# Mutating a nanobody against a bacterial TfoX N-terminal domain

The site on this bacterial TfoX N-terminal domain-containing protein posed a mixed chemical problem. Its strands and loops presented flexible methionines and aromatic rings among lysines, arginines and acidic residues, so a binder had to cover greasy surface while leaving the neighbouring charges paired or solvated.

Target sequence: MPINEKLNDRVREALAELPHVEEKYMFGGVCYMVNDKMCVGVVGDQLMCRVGEENLEAVQERPGCEQMQMNGRPMKAYVLVSEQGMLTNSDFHFWIDTCLAFNPHAKAAAKRKAK

Starting nanobody: EVQLVESGGGLVQPGGSLTLSCAASGFTFSSYGMAWYRQAPGKKRELVAGIDVGGGAQYMDSVKGRFTISRDNAKNSVYLQMNSLRAEDTAVYYCARELDPDAPFFFEIDSWGQGTLVTVSS

The two are predicted to dock like this:
Amino acid sequence: MPINEKLNDRVREALAELPHVEEKYMFGGVCYMVNDKMCVGVVGDQLMCRVGEENLEAVQERPGCEQMQMNGRPMKAYVLVSEQGMLTNSDFHFWIDTCLAFNPHAKAAAKRKAK
Amino acid sequence: EVQLVESGGGLVQPGGSLTLSCAASGFTFSSYGMAWYRQAPGKKRELVAGIDVGGGAQYMDSVKGRFTISRDNAKNSVYLQMNSLRAEDTAVYYCARELDPDAPFFFEIDSWGQGTLVTVSS
Repeated sequence: MPINEKLNDRVREALAELPHVEEKYMFGGVCYMVNDKMCVGVVGDQLMCRVGEENLEAVQERPGCEQMQMNGRPMKAYVLVSEQGMLTNSDFHFWIDTCLAFNPHAKAAAKRKAK
Repeated sequence: EVQLVESGGGLVQPGGSLTLSCAASGFTFSSYGMAWYRQAPGKKRELVAGIDVGGGAQYMDSVKGRFTISRDNAKNSVYLQMNSLRAEDTAVYYCARELDPDAPFFFEIDSWGQGTLVTVSS
């Protein structure tokens, strides 16, 4: 499914001032890596948010928020946010800020081998 | 501790085939998604294919239809069958374990193998 390019542009703009952001295009979406850790992404018309396992219950009740599922299995640290959860600019930035707040606490991927 | 050991790399002619294998140890293999990455000289390490715990496979467009990833949980092994090889497939291929077994898209890796060199050359 094609991603929502307007939403993707909003995400890119929201992260534009950060020093270590990388876009990774994958099947079904785009993922924004912040400091080499998955932070936020776009899947179809939805924002994919890495909120952390501890925060999941706190944000699950918000409009347009669903726990992300992968091949029918719920993912412990991720939610998908539909347009209903991003009706205002303030709603959109709540999700961006939530992802950025969790990002320093995410487990780091294995360091790439030099050379 | 986690160990991933690749084998099966070598020199092949364009149009040829190779099978890469990765033997895993030190963890519950059946509980993790696995991936193959590759790195050509002067290029970033890139995802080639991934396979989740249920056997669902995903492929980058550049290899779709030519490469097949598979796993054998009884042998703690993941494989990459590479057919119709091209010069641009020349790279060091790495076996990788996904950091979060429920993470999408195989792009967060917590363990890497040492790599096996594949050279496609006439």

Every structure and every effect on binding described here came from computation, and none was measured in an experiment. Residues are numbered sequentially along each chain, not by an antibody scheme. Each variant was built on the best design so far.

## D100M

Asp100, in the binder's CDR3, had no steady contact with the target. With the starting design as the baseline, D100M lowered predicted affinity. The variant could not be placed confidently on the target, and the contacts did not explain the loss.

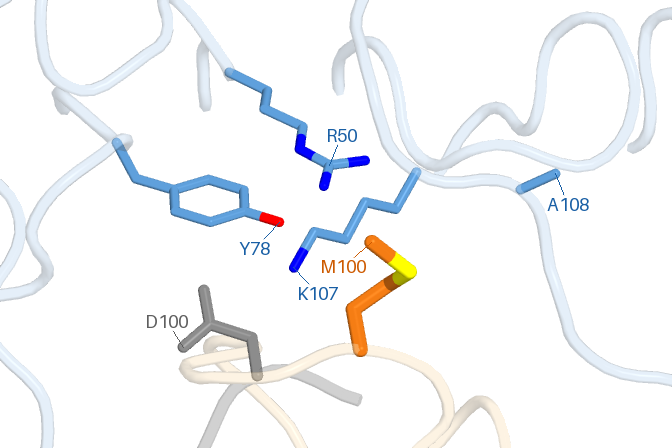
D100M, with the old side chain in gray, the new one in orange, and target residues Arg50, Tyr78, Lys107 and Ala108 in blue. These views use one predicted model apiece and draw its polar contacts as dashes; some don't hold up in repeat predictions, and the text doesn't count them.

## D52T

Asp52 in CDR2 formed a hydrogen bond with target Asn71. In a word, the prediction for D52T was worse. No reliable pose emerged. Threonine is neutral and branched, and may have been a poor substitute for a carboxylate beside this target loop.

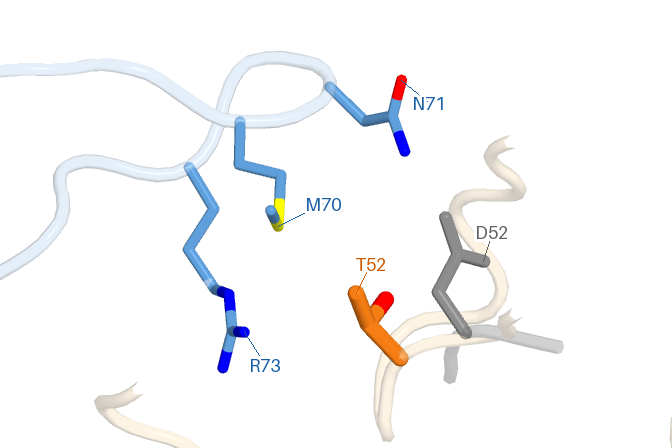
D52T beside target Met70, Asn71 and Arg73.

## Q58W

Gln58 in CDR2 rested against target Phe27. The computed effect of Q58W was to lower affinity. The model gave no trustworthy placement, so there was no sign of aromatic stacking, and the indole may have been too bulky here.

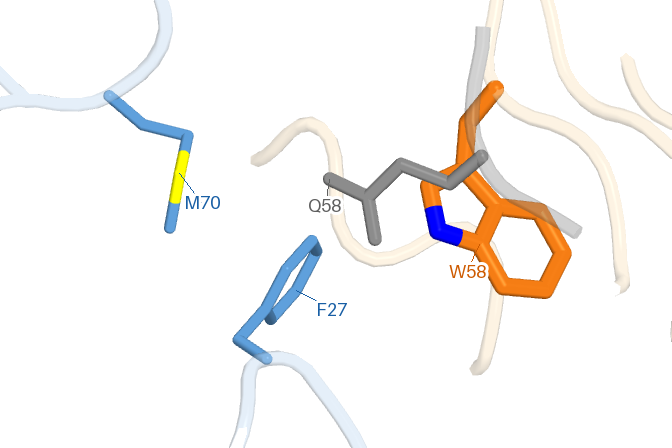
Q58W with target Phe27 and Met70.

## D52G+P104Q+D110N

Binder Asp52 hydrogen-bonded to target Asn71. In CDR3, Pro104 lay against target Met68 and Met70, and Asp110 grazed target Ala110. Modelling suggested that the combined mutations loosened binding relative to the starting design. The pose became uncertain. Losing a carboxylate or placing a polar amide among methionines could have contributed, but the effects were inseparable.

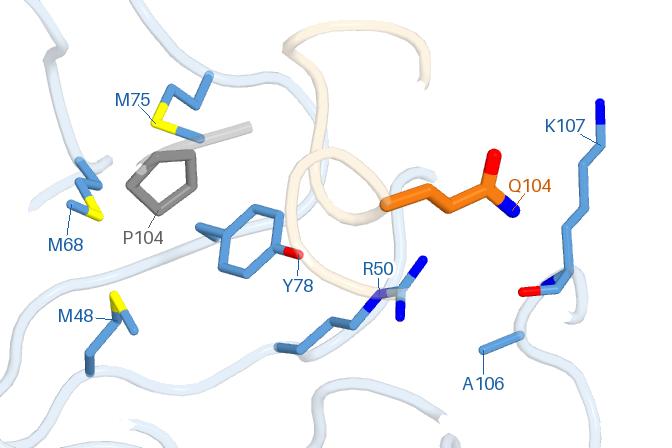
P104Q, with the variant laid onto the earlier pose, among target residues including Met48, Met68, Met75 and Tyr78.

## Y59I

Tyr59 in CDR2 only brushed target Phe27. Against the best design so far, Y59I kept predicted affinity near baseline and was not retained. Ile59 made no steady contact. Elsewhere, binder Asp102 gained a salt bridge to target Lys76, while binder Ala103 and Phe105 met target Tyr78 and Met38, respectively. Those additions brought no evident net benefit.

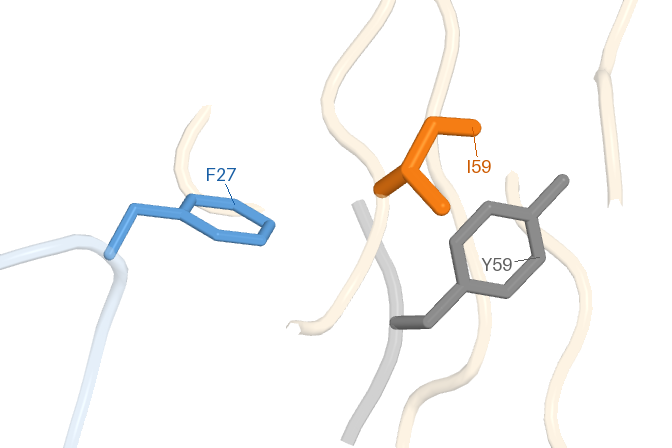
Y59I near target Phe27.

## I109W

Ile109 in CDR3 shared a backbone-to-backbone hydrogen bond with target Ala110. The predicted verdict on I109W was worse. No dependable complex was found. Tryptophan can form the same backbone bond, so its bulk may have kept the chains from approaching properly.

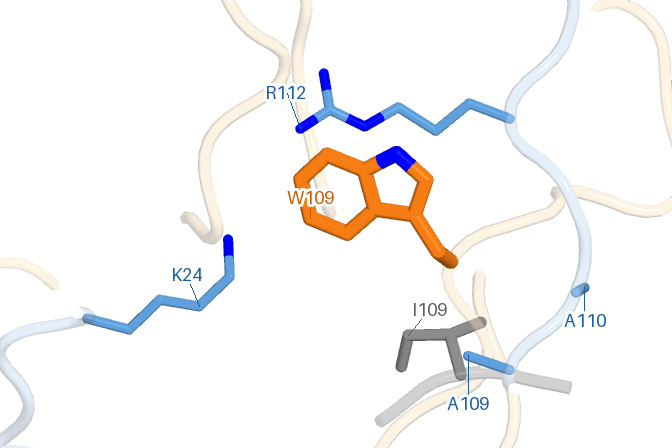
I109W, overlaid on the earlier pose, with target Lys24, Ala109, Ala110 and Arg112.

## Q58F

This variant put phenylalanine in place of binder Gln58, the neighbour of target Phe27. What Q58F did was reduce expected affinity. Its placement was unresolved. With tryptophan also disfavoured, the position seemed to suit a slender, polar side chain better than a ring.

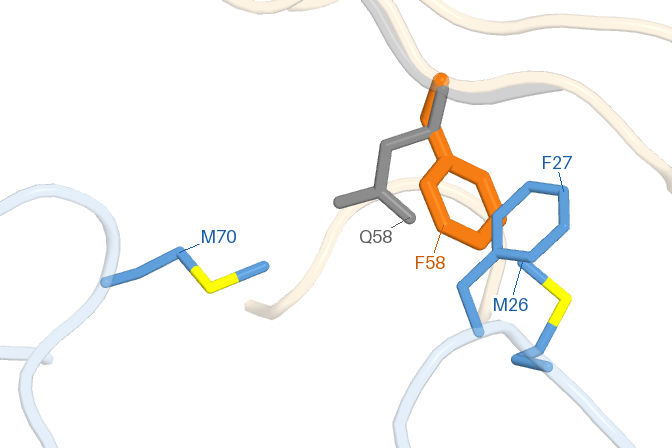
Q58F, overlaid on the earlier pose, with target Met26, Phe27 and Met70.

## D102F

Asp102 in CDR3 lightly touched target Arg73 and Met75. The calculation suggested that D102F weakened binding, and the starting design remained the best so far. No convincing pose resulted. An acid probably suited this target loop, which carried Arg73 and Lys76, better than an uncharged ring did.

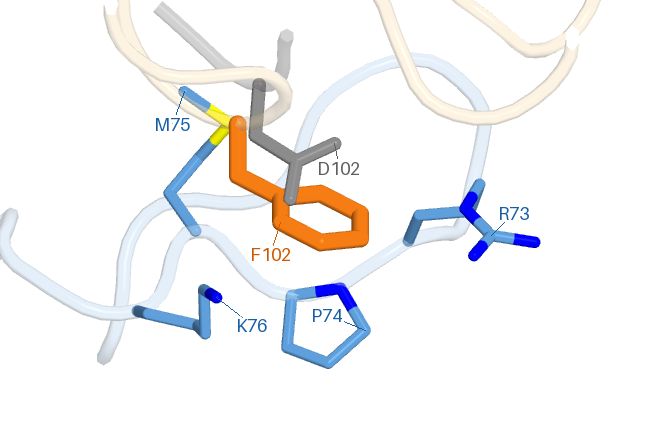
D102F beside target Arg73, Pro74, Met75 and Lys76.

## F107A

Phe107 in CDR3 pressed against target Met26, Cys31 and Met38. Relative to the starting design, F107A raised predicted affinity and was carried forward.

Ala107 kept contact with target Met26, and its backbone hydrogen-bonded to target Lys24. Along the loop, binder Asp102 gained a salt bridge to target Lys76, Ala103 met target Tyr78, and Phe106 met target Phe27. The ring at position 107 may have been too large, and removing it probably let CDR3 settle more closely.

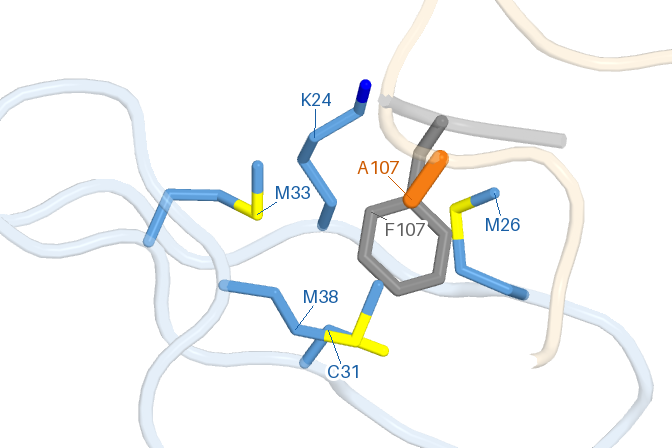
F107A with target Lys24, Met26, Cys31, Met33 and Met38.

## D102E+E108W+S111Q

Binder Asp102 now formed salt bridges with target Arg73 and Lys76. Glu108, also in CDR3, lay against target Met38, hydrogen-bonded to its backbone and paired with target Arg50. Binder Ser111 had no steady partner. Summed up briefly, the prediction for this variant was far worse. It had no credible pose. Losing the polar interactions of Glu108 was a plausible cause, although that mutation was not isolated.

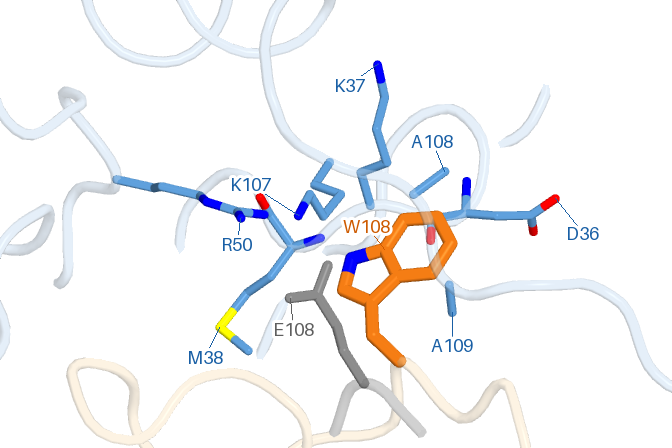
E108W, with the variant laid onto the earlier pose, near target residues including Asp36, Lys37, Met38 and Arg50.

## A103G+F105P+F106G

In CDR3, Ala103 contacted target Tyr78 and Phe106 contacted target Phe27. Phe105 spread across target Met26, Phe27, Cys31, Val43, Met48, Met68 and Met70. Together, the mutations increased computed affinity over the best design so far, and all were kept.

Gly103 skimmed target Met70, Arg73, Met75 and Tyr78, and Pro105 skimmed target Met26, Phe27 and Met70. The Gly106 backbone hydrogen-bonded to target Lys24. Binder Asp100 gained a salt bridge to target Arg50, and binder Gln58 reached target Met70. Binder Asp102 traded its bridge to target Lys76 for contact with Met75. The bond from binder Asp52 to target Asn71 disappeared, as did the contact of binder Pro104 with target Met38.

Glycine permits unusual backbone angles and proline restricts them, so a reshaped loop may have outweighed the lost aromatic packing. No single mutation could be credited.

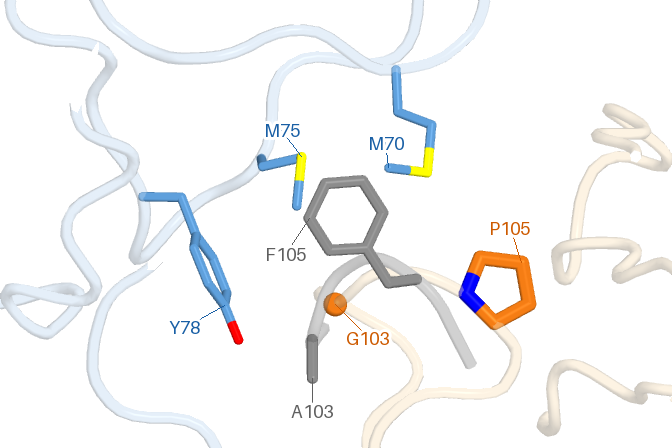
F105P and A103G, with the old binder laid onto the new pose, beside target Met70, Met75 and Tyr78.

## A107V

Binder Ala107 touched target Met26 and bonded through its backbone to target Lys24. The modelled complex suggested that A107V tightened binding, and it became the best design so far.

Val107 kept both interactions and also reached target Cys31, Met33 and Met38. Binder Pro104 gained contact with target Met48 and Met75. Binder Asp52 recovered its bond to target Asn71 but lost a salt bridge to Arg73, while binder Gln58 and Leu99 parted from target Met70 and Ala108, respectively. Valine probably filled this sulfur-rich patch better than alanine, without the bulk of phenylalanine.

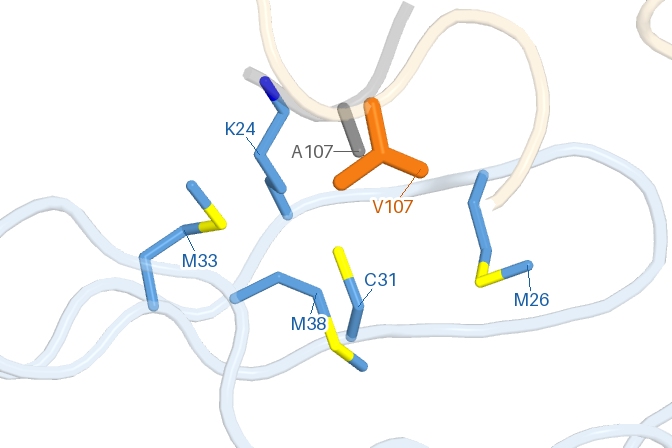
A107V among target Lys24, Met26, Cys31, Met33 and Met38.

## E108K

Binder Glu108 still engaged target Met38, including its backbone, and paired with target Arg50. With the best design so far as the baseline, E108K sharply lowered predicted affinity. No reliable binding geometry remained. Reversing the charge probably turned attraction to the arginine into repulsion, and it also removed a hydrogen-bond acceptor.

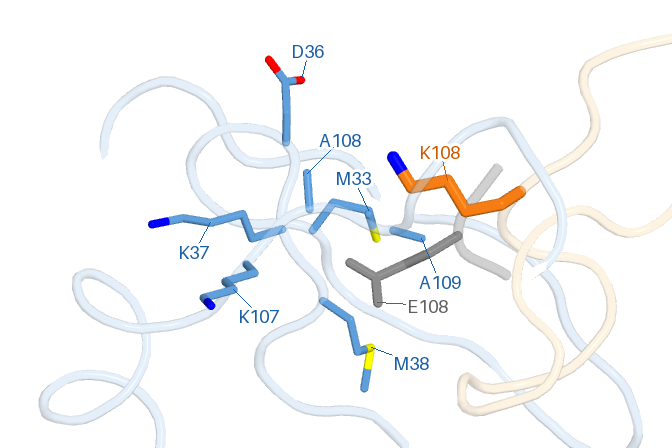
E108K near target residues including Asp36, Lys37, Met38 and Lys107.

## D102L+V107F+E108I

Binder Asp102 grazed target Met75, Lys76 and Tyr78. Val107 occupied the patch around target Cys31, and Glu108 held target Met38 and Arg50. The computed verdict on this combination was much worse. The complex could not be modelled with confidence. Both the loss of the acid at 108 and the returning ring at 107 fitted earlier results, but their shares were unknown.

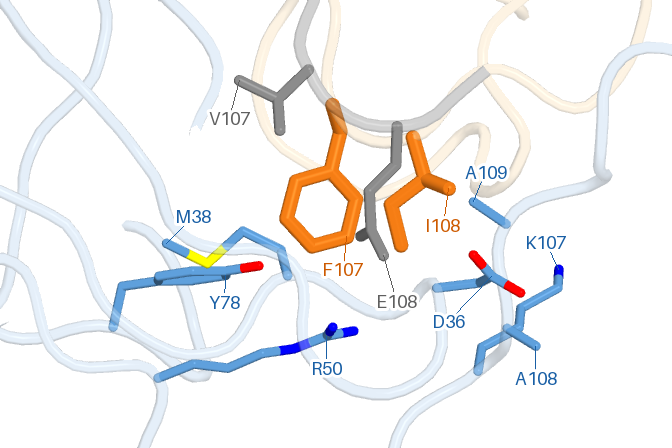
V107F and E108I, overlaid on the earlier pose, with target residues including Met38, Arg50 and Tyr78.

## G106A

By this stage binder Gly106 made only glancing contact with target Phe27. G106A left expected affinity about unchanged and was not adopted. Ala106 settled against Phe27, binder Pro104 exchanged target Met75 for Met26, and binder Val107 lost target Met38. The gains and losses may have cancelled.

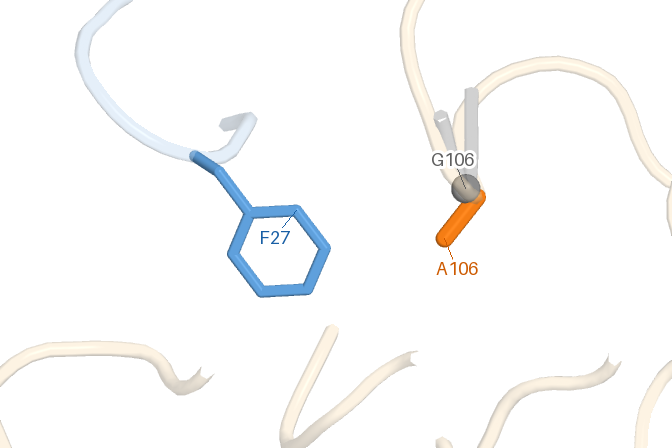
G106A beside target Phe27.

## Y59S

Binder Tyr59 still sat at the fringe of target Phe27. The model suggested that Y59S did not appreciably change binding, so tyrosine stayed. Ser59 made the same faint contact. Taken with the isoleucine result, this implied that the side chain contributed little.

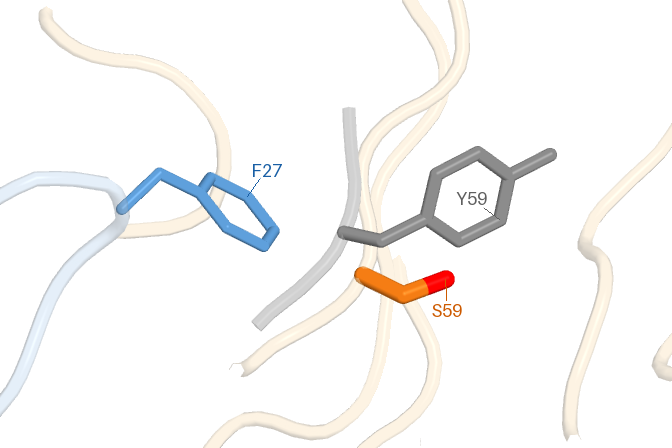
Y59S near target Phe27.

## G50E

Gly50 in the binder's CDR2 lay just within reach of target Phe27. Compared with the best design so far, G50E greatly reduced predicted affinity. The variant found no well-defined pose. Glutamate probably introduced both crowding and a poorly solvated charge beside the aromatic ring.

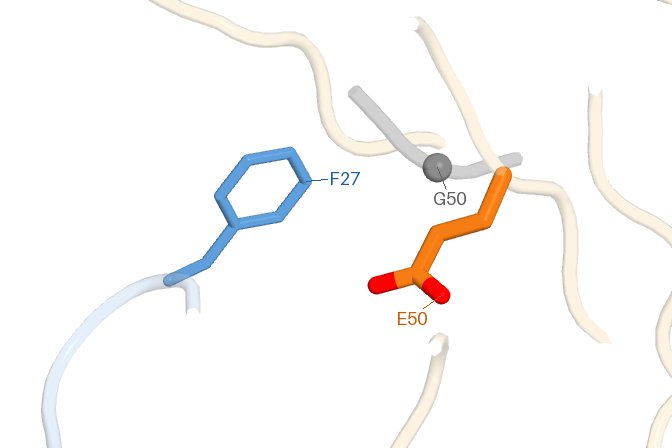
G50E with target Phe27.

## V53I+P105F+V107F

Val53 in CDR2 had no stable target contact. Binder Pro105 rested on target Phe27 and Met70, while Val107 bonded to target Lys24 and covered target Met26, Cys31, Met33 and Met38. In short, the prediction was far worse. The pose was again uncertain. The restored rings may have overcrowded CDR3, though no mutation was tested alone in this background.

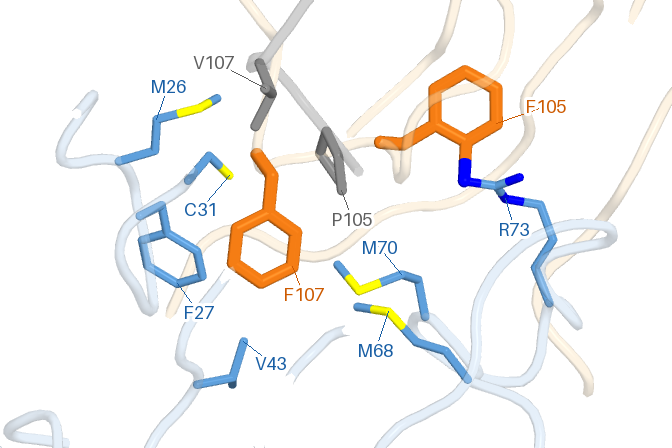
V107F and P105F among target residues including Met26, Phe27, Cys31 and Met70.

## G103F

Binder Gly103 brushed target Met75 and Tyr78. The effect of G103F was a large drop in computed affinity. No secure placement was obtained. Alanine and glycine had both been accommodated here, so phenylalanine probably exceeded the available space or disturbed the loop's turn.

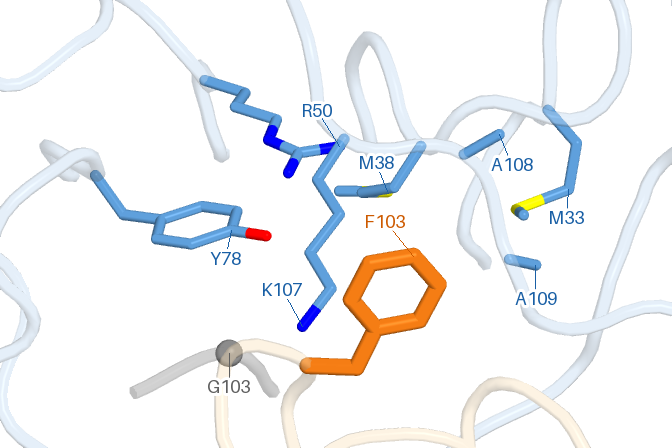
G103F near target residues including Met33, Met38, Arg50 and Tyr78.

## The resulting design and what the target wants

The best design overall was the one obtained with A107V, which carried A103G+F105P+F106G+F107V relative to the start. Its predicted binding was far better than that of the starting nanobody, and its interface was modelled with confidence.

Final sequence: EVQLVESGGGLVQPGGSLTLSCAASGFTFSSYGMAWYRQAPGKKRELVAGIDVGGGAQYMDSVKGRFTISRDNAKNSVYLQMNSLRAEDTAVYYCARELDPDGPPGVEIDSWGQGTLVTVSS

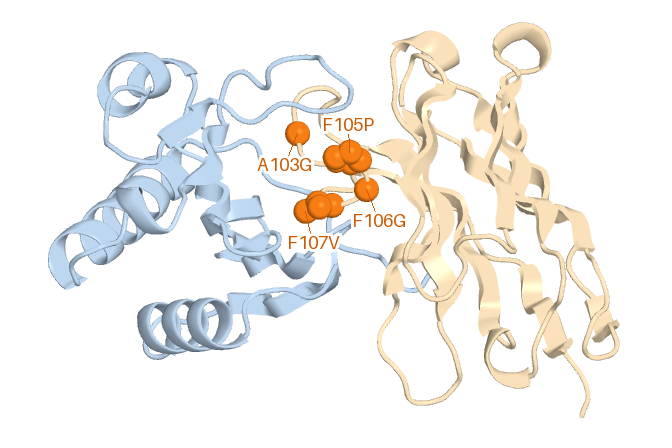
The whole final complex, with the target in pale blue, the binder in pale orange and the side chains that differ from the start as orange spheres.

The predictions favoured a compact CDR3 with an acid next to a modest hydrophobic side chain. Binder Glu108 paired with target Arg50 and bonded to the backbone of target Met38. Binder Val107 covered target Met26, Cys31, Met33 and Met38 while its backbone engaged target Lys24. Ahead of these, the favoured loop had glycine at 103, glycine or alanine at 106, and prolines between them. Pro104 lay against target Met48, Met75 and Tyr78, and Pro105 against target Phe27 and Met70.

Around that core, the binder's framework residues Leu47 and Met60 covered target Met26 and Phe27, framework Tyr37 hydrogen-bonded to target Lys24, and CDR3 Leu99 met target Ala109, although none of these was varied. The predictions also favoured keeping binder Asp52, Gln58, Asp100 and Asp102 over the replacements tried, whereas position 59 was tolerant.

They argued against a positive charge at binder position 108, glutamate at 50, and large aromatic side chains at 58, 102, 103, 107 and 109. For all its methionines, this surface appeared to reward close fit and well-placed acids more than added hydrophobic bulk.